# Mutating a minibinder against a DUF2489 domain-containing protein

Target, a DUF2489 domain-containing protein from Sphingomonadaceae (possibly a single domain): MSLNAIDIEQARERISVMANAMLSGDCSYIEGVRTICGLFQRARVDRFAEPFITFVAIDSETDAVPVSKVREQWHSDAKVKFETEWNEAESYAKLVGEPACRAAIAWVRQHPTYGS

Starting minibinder, 93 residues: SAADYKIVIRFDIPASEARALLESVAAEIEEELRSLGADYRFTPDGNELIGVLADPDREPALSPPAVVVRIRELLDTMPELRNIRTMIMVKPN

Folding the sequences together gives this model.
């Protein structure tokens, strides 16, 4: 098995591990999607094909949500507005992301790099 | 099915100032999506555009997530929106 194939397989396994963490509730969909999208190039997956385009859609629209890029500590007025925006974004991310996670896990299982 | 979902675009502007801008943006979005095989109707509601399939019995060529990606690409080309934060979501219909 080539070193390139090992790197691709490891990146694909990381996608599967993250998708499972999102499904189990161990990781938010907003944060999990950002991790998965960061793996597309290393995993040699087509970001415009299903199910990966769903992660692209989530990432592009949750990119600017303050929580994902800010510290945990907040002033009270900003915290109320932030919690509302976070809940809406996470609800959208889960609605479309849950089936995408299941499809991504299945895709990774069906596309081994070193056995083909 | 795509008919089970609506697409919501929120514009970070006061609702009292939104109507004319949102009507113009809605027309652009509808034309773009129609050319791609996804016939949606977008209607202003306050500072949001609410998009639903024009014909719920006809499945569009693009899934709701793919539609979101195309709408984002289009909005990013509109100079009238350069100072307006927008967010595109999919919600149950």
């Amino acid at each position: 098995m080539s070193l390139n194939a090992i790197d691709i397989e490891q990146a694909r396994e990381r996608i599967s591990v993250m998708a499972n963490a999102m499904l189990s509730g161990d990781c938010s969909y907003i944060e999990g999607v950002r991790t998965i999208c960061g793996l597309f190039q290393r995993a040699r997956v087509d970001r415009f094909a299903e199910p990966f385009i769903t992660f692209v859609a989530i990432d592009s629209e949750t990119d600017a949500v303050p929580v994902s890029k800010v510290r945990e500590q907040w002033h009270s007025d900003a915290k109320v507005k932030f919690e509302t925006e976070w809940n809406e974004a996470e609800s959208y991310a889960k609605l479309v992301g849950e089936p995408a996670c299941r499809a991504a896990i299945a895709w990774v299982r069906q596309h081994p790099t070193y056995g083909s | 099915s795509a008919a089970d979902y609506k697409i919501v675009i929120r514009f970070d502007i006061p609702a009292s100032e939104a109507r004319a801008l949102l009507e113009s943006v809605a027309a652009e979005i509808e034309e773009e999506l129609r050319s791609l095989g996804a016939d949606y109707r977008f209607t202003p509601d306050g500072n949001e555009l609410i998009g639903v399939l024009a014909d719920p019995d006809r499945e569009p060529a693009l899934s709701p997530p793919a539609v979101v990606v195309r709408i984002r690409e289009l909005l990013d080309t509109m100079p009238e929106l350069r100072n307006i934060r927008t967010m595109i979501m999919v919600k149950p219909n």

The site is mostly helical, spanning target residues E50 to T62 and E88 to V96. The binder's second helix lays P65, V68 and V69 against the first stretch, while its R72 forms a salt bridge with target E61. Its fourth strand hydrogen-bonds to that same glutamate through the I88 backbone and runs along target A89, Y92, L95 and V96.

Every structure, gain, loss and neutral result here is computed, not measured. Each trial mutates the best design so far, called the reference.

## Trial 1: R72F, M87S, M89L

What do R72F, M87S and M89L do together?

Prediction: They greatly impair modelled binding. Binder R72 pairs with target E61 in the reference, while the two methionines rest on target A89 and Y92. The variant has no reliable placement. Losing the salt bridge is a plausible cause, but no mutation is isolated.

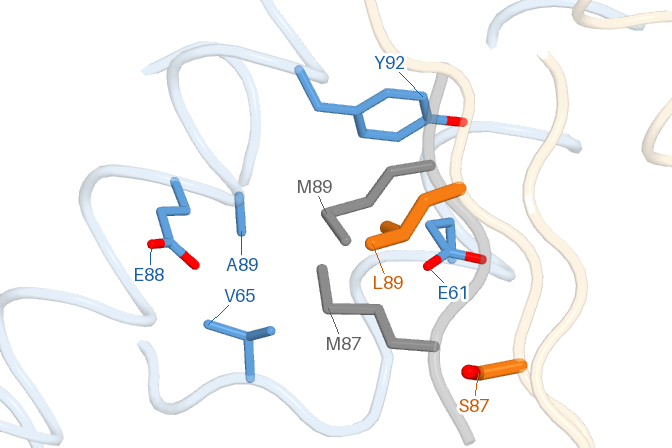
M89L and M87S near target E61, A89 and Y92, with old side chains gray, new ones orange and target residues blue. Each close-up shows one of several predicted models, with close polar atoms joined by dashes; some don't hold up in repeat predictions, and the text doesn't count them.

## Trial 2: V69A

How does V69A fare?

Prediction: The variant is a far poorer predicted binder. Valine sits against target A57, and with alanine no clear binding mode emerges. The helix probably needs valine's extra bulk to reach such a small partner.

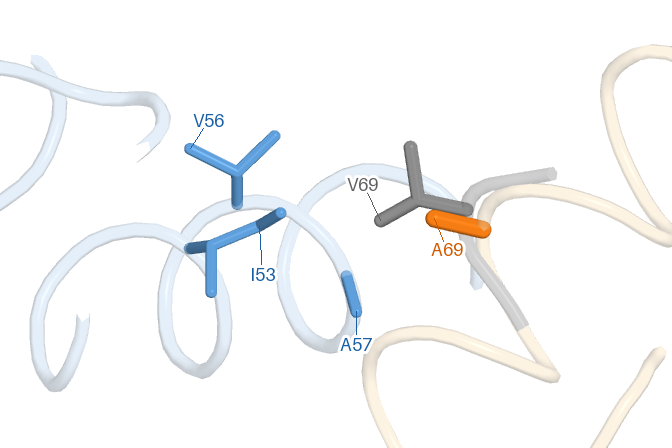
V69A beside target I53, V56 and A57.

## Trial 3: R72P

What follows from R72P?

Prediction: Predicted binding is sharply reduced, and the binder's placement becomes uncertain. Proline cannot pair with target E61 and tends to disrupt helices, so either effect could be responsible.

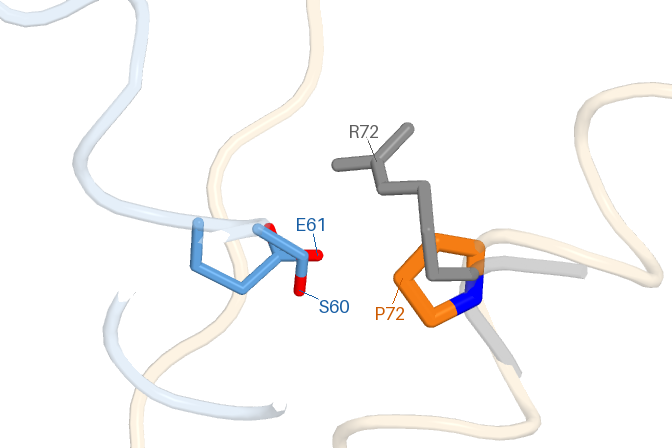
R72P, overlaid on the earlier design's pose, near target S60 and E61.

## Trial 4: M89R

What happens with M89R, on the fourth strand?

Prediction: Predicted binding is improved, and this becomes the reference. Arginine keeps methionine's contact with target Y92, adding a salt bridge to target E88 and a hydrogen bond to the target E61 backbone. Its long stem and charged tip seem suited to this aromatic, acidic patch. Elsewhere, binder P65 gains target I53, while binder Y5, R10 and V90 lose target L95, E88 and Y92, respectively.

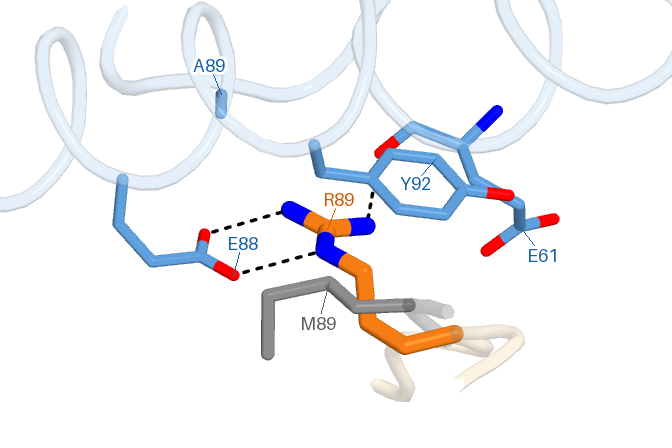
M89R among target E61, E88, A89 and Y92.

## Trial 5: E73K, R85W, R89M

Where do E73K, R85W and R89M lead?

Prediction: The predicted effect is strongly negative. Binder position 73 loses a faint contact with target F48, and the new tryptophan reaches target A64. Methionine still meets target Y92 but gives up arginine's polar bonds. Given trial 4, that reversal probably contributes, even though some starting contacts return.

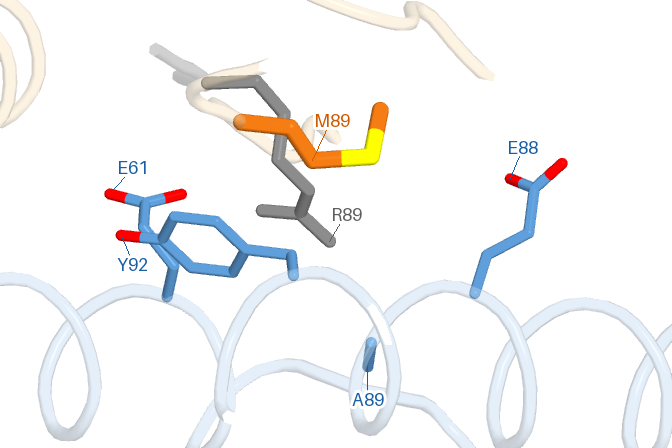
R89M among target E61, E88, A89 and Y92.

## Trial 6: Y5K, E80R, R85K

What should we expect of Y5K, E80R and R85K?

Prediction: They are predicted to strengthen binding, and all are carried forward. None of these positions holds the target steadily beforehand, and afterward binder K85 only grazes target E85. Binder V90 gains a backbone hydrogen bond to target Y92, but the contacts do not single out a responsible mutation.

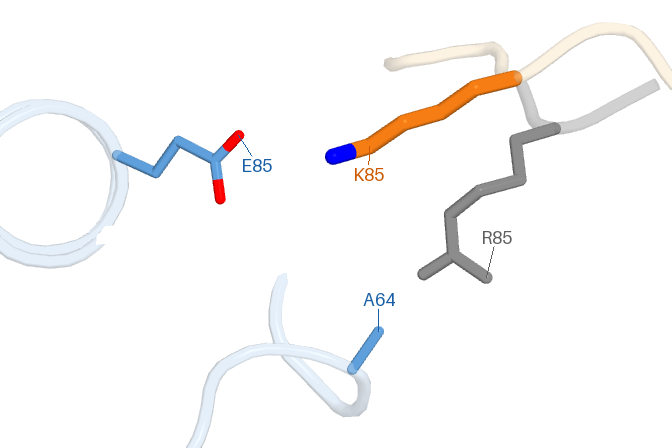
R85K near target A64 and E85.

## Trial 7: V68T

How does the design respond to V68T?

Prediction: It is a better predicted binder and becomes the reference. Threonine, similar in shape but polar, only brushes target A57, where valine rests firmly. Binder P65 trades target I53 for V96, binder A66 picks up target I53, and binder P92 meets target L95. The hydrogen bond gained in trial 6 disappears. The benefit may come from this resettling of the interface.

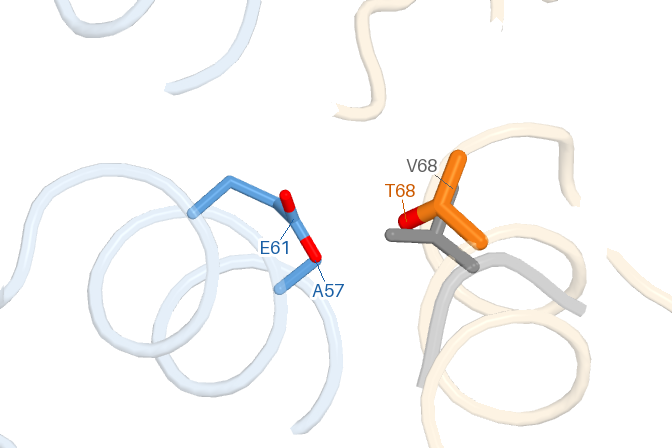
V68T beside target A57 and E61.

## Trial 8: P65L

What does P65L do in the second helix?

Prediction: It is predicted to weaken binding. Leucine keeps target T54 but exchanges target V96 for A57. Binder R89 loses its salt bridge, and binder P92 leaves target L95. Compact, rigid proline may seat the binder more favorably.

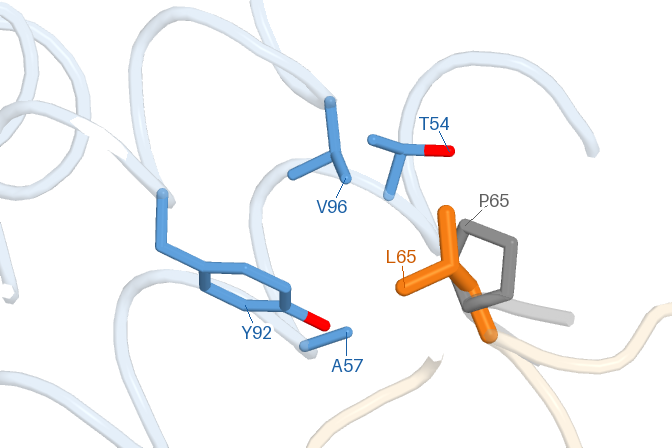
P65L among target T54, A57, Y92 and V96.

## Trial 9: V90I

Does V90I make a difference?

Prediction: Predicted binding is essentially unchanged, so valine stays. Isoleucine turns glancing contacts with target Y92 and V96 into closer packing, showing that a snugger fit need not bring a gain.

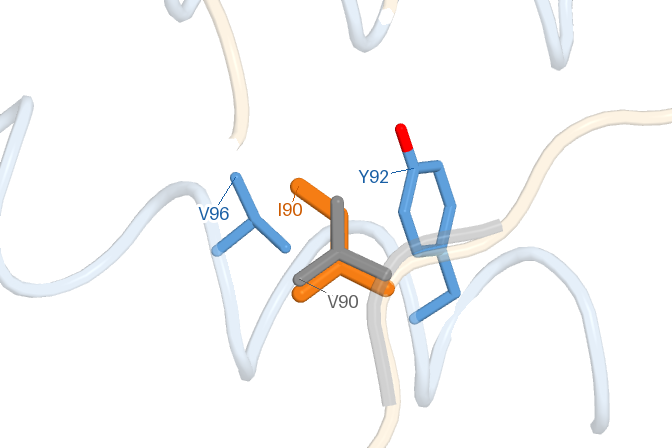
V90I beside target Y92 and V96.

## Trial 10: K5L, K91W, P92R

What comes of combining K5L, K91W and P92R?

Prediction: The predicted effect is positive, and all three enter the reference. Binder K91 has no lasting partner, whereas tryptophan lies against target E88, S91 and Y92. Binder position 92 keeps target L95, and position 5 remains unengaged. Binder R89 and V90 also pack more extensively, though V69 loses target V56. The broad tryptophan ring is a likely contributor, but it is not tested alone.

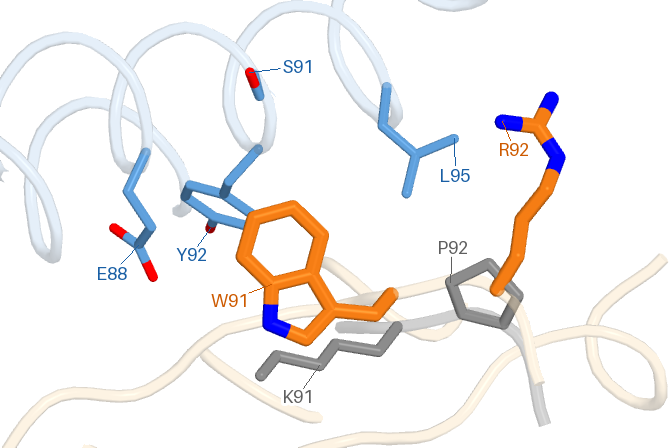
K91W and P92R along target E88, S91, Y92 and L95.

## Trial 11: A66G

What is the effect of A66G?

Prediction: The predicted effect is about neutral, and alanine is retained. Glycine loosens the contact with target I53, while binder V69 regains target V56, perhaps compensating.

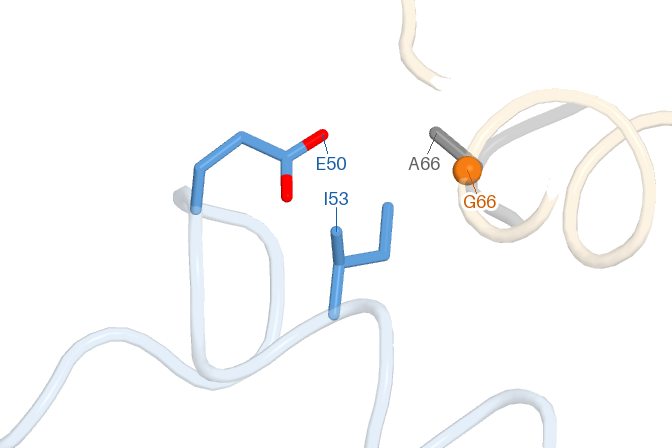
A66G near target E50 and I53.

## Trial 12: R92P

What if R92P restores the starting residue?

Prediction: Predicted binding hardly moves, and the reference keeps arginine. Either side chain rests on target L95. This suggests that trial 10 owes little to P92R.

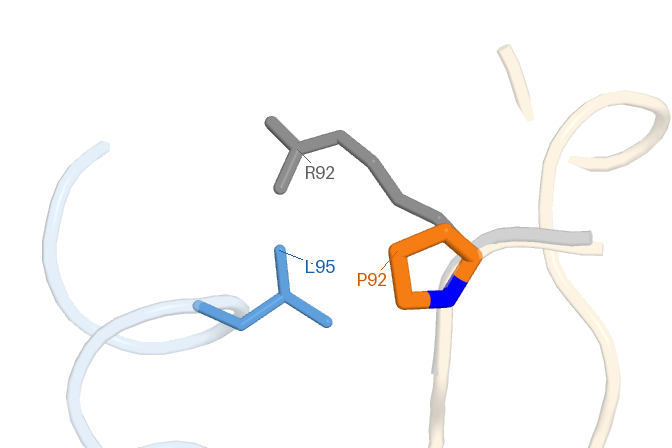
R92P beside target L95.

## Trial 13: R72K

How does R72K compare with the reference?

Prediction: It is predicted to impair binding severely. The salt bridge to target E61 gives way to marginal contact with target S60 and E61. Binder I88 stops packing against that glutamate, and binder R89 loses its hydrogen bond there. Positive charge alone seems insufficient without arginine's reach and forked hydrogen-bonding tip.

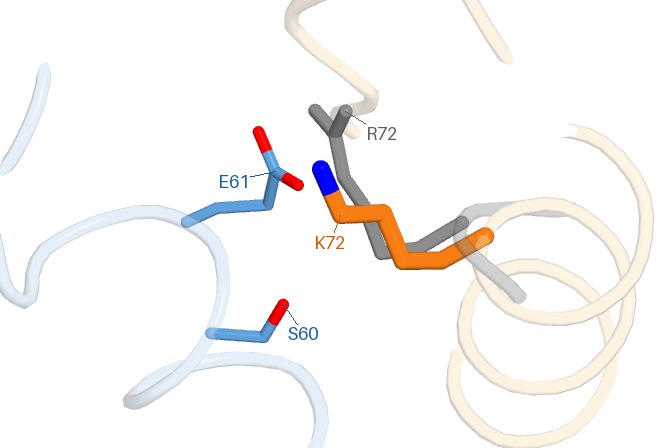
R72K near target S60 and E61.

## Trial 14: R10M, S63L, R89L

What do R10M, S63L and R89L bring?

Prediction: Predicted binding is greatly reduced, with no dependable arrangement of the complex. In the reference, binder R10 has no stable contact, S63 hydrogen-bonds to target E50, and R89 links target E61 and E88. Leucines cannot make those polar bonds. Trial 4 points toward position 89, although this combination cannot prove it.

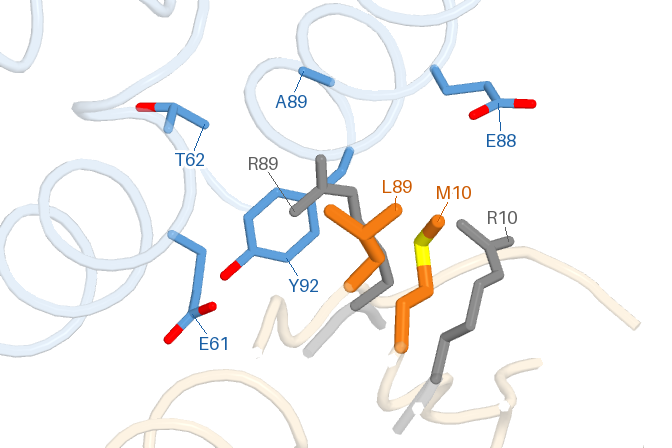
R89L and R10M with target E61, E88, A89 and Y92.

## Trial 15: R89K

And what about R89K alone?

Prediction: This is a much poorer predicted binder, with no settled position on the target. Lysine may be unable to link target E61 and E88 while lying against target Y92. Since the starting methionine docks without those polar bonds, a poorly accommodated charge may add its own cost.

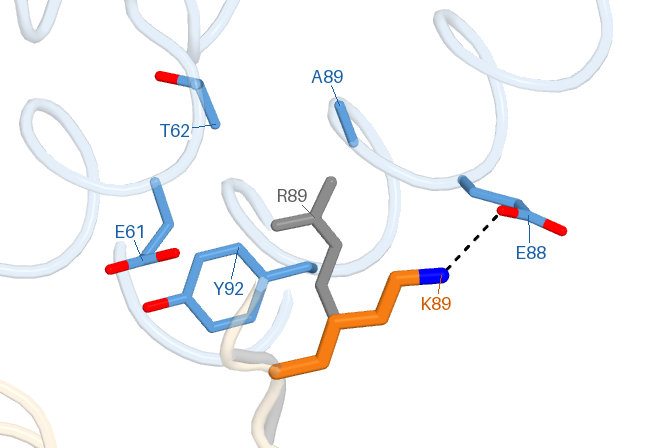
R89K among target E61, E88, A89 and Y92.

## Trial 16: S63Q

What does S63Q do in the binder's loop?

Prediction: Predicted binding stays about level, and serine remains. Glutamine merely skims target E50, so serine's hydrogen bond there appears dispensable.

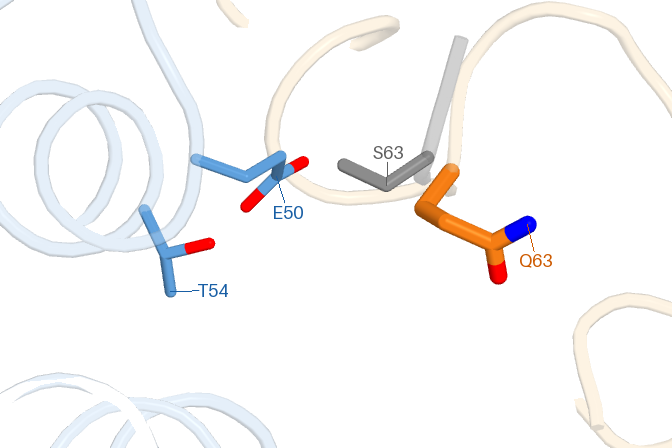
S63Q near target E50 and T54.

## Trial 17: I88H

How does I88H turn out?

Prediction: It is predicted to weaken binding drastically. Histidine preserves both the backbone hydrogen bond and the packing with target E61, so its own contacts do not explain the drop. However, neighboring binder R89 loses its salt bridge and packing with target E88, suggesting that isoleucine helps position the strand.

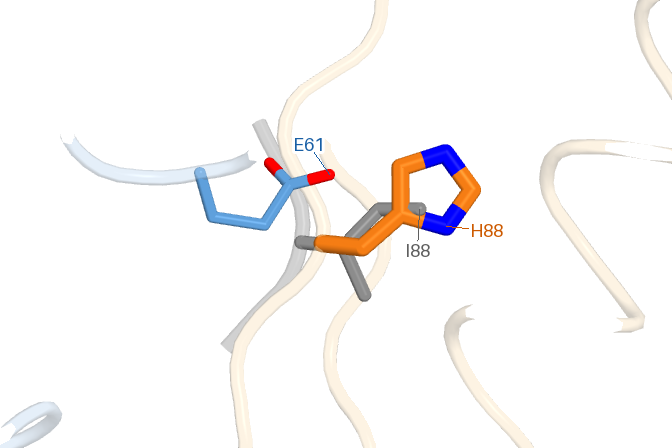
I88H beside target E61.

## The resulting design

The overall best comes from trial 10 and is a far better predicted binder than the start, with a confidently modelled interface. It carries Y5L, V68T, E80R, R85K, M89R, K91W and P92R.

Final sequence: SAADLKIVIRFDIPASEARALLESVAAEIEEELRSLGADYRFTPDGNELIGVLADPDREPALSPPAVTVRIRELLDTMPRLRNIKTMIRVWRN

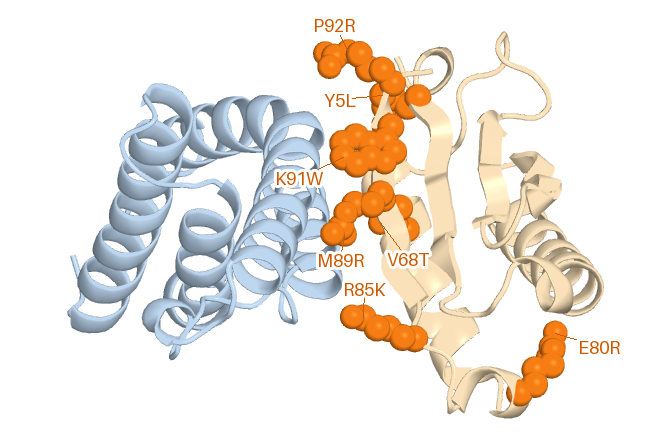
The final complex, with the target pale blue, the binder pale orange and side chains that differ from the start as orange spheres.

## What does this target want?

The predictions favor arginine at binder positions 72 and 89, facing target E61 and E88, with isoleucine at binder position 88 supporting the strand. Along the binder's helix, they favor compact proline at 65, threonine over valine at 68, and valine's nonpolar bulk at 69 against target I53 and A57.

On the binder's strand, valine or isoleucine at 90 and tryptophan at 91 cover the surface around target Y92, although tryptophan's individual benefit remains an inference. Binder positions 63, 66 and 92 tolerate glutamine, glycine and proline, respectively.

The predictions argue against shrinking binder V69, placing leucine at 65 or histidine at 88, and replacing either key arginine, even with lysine.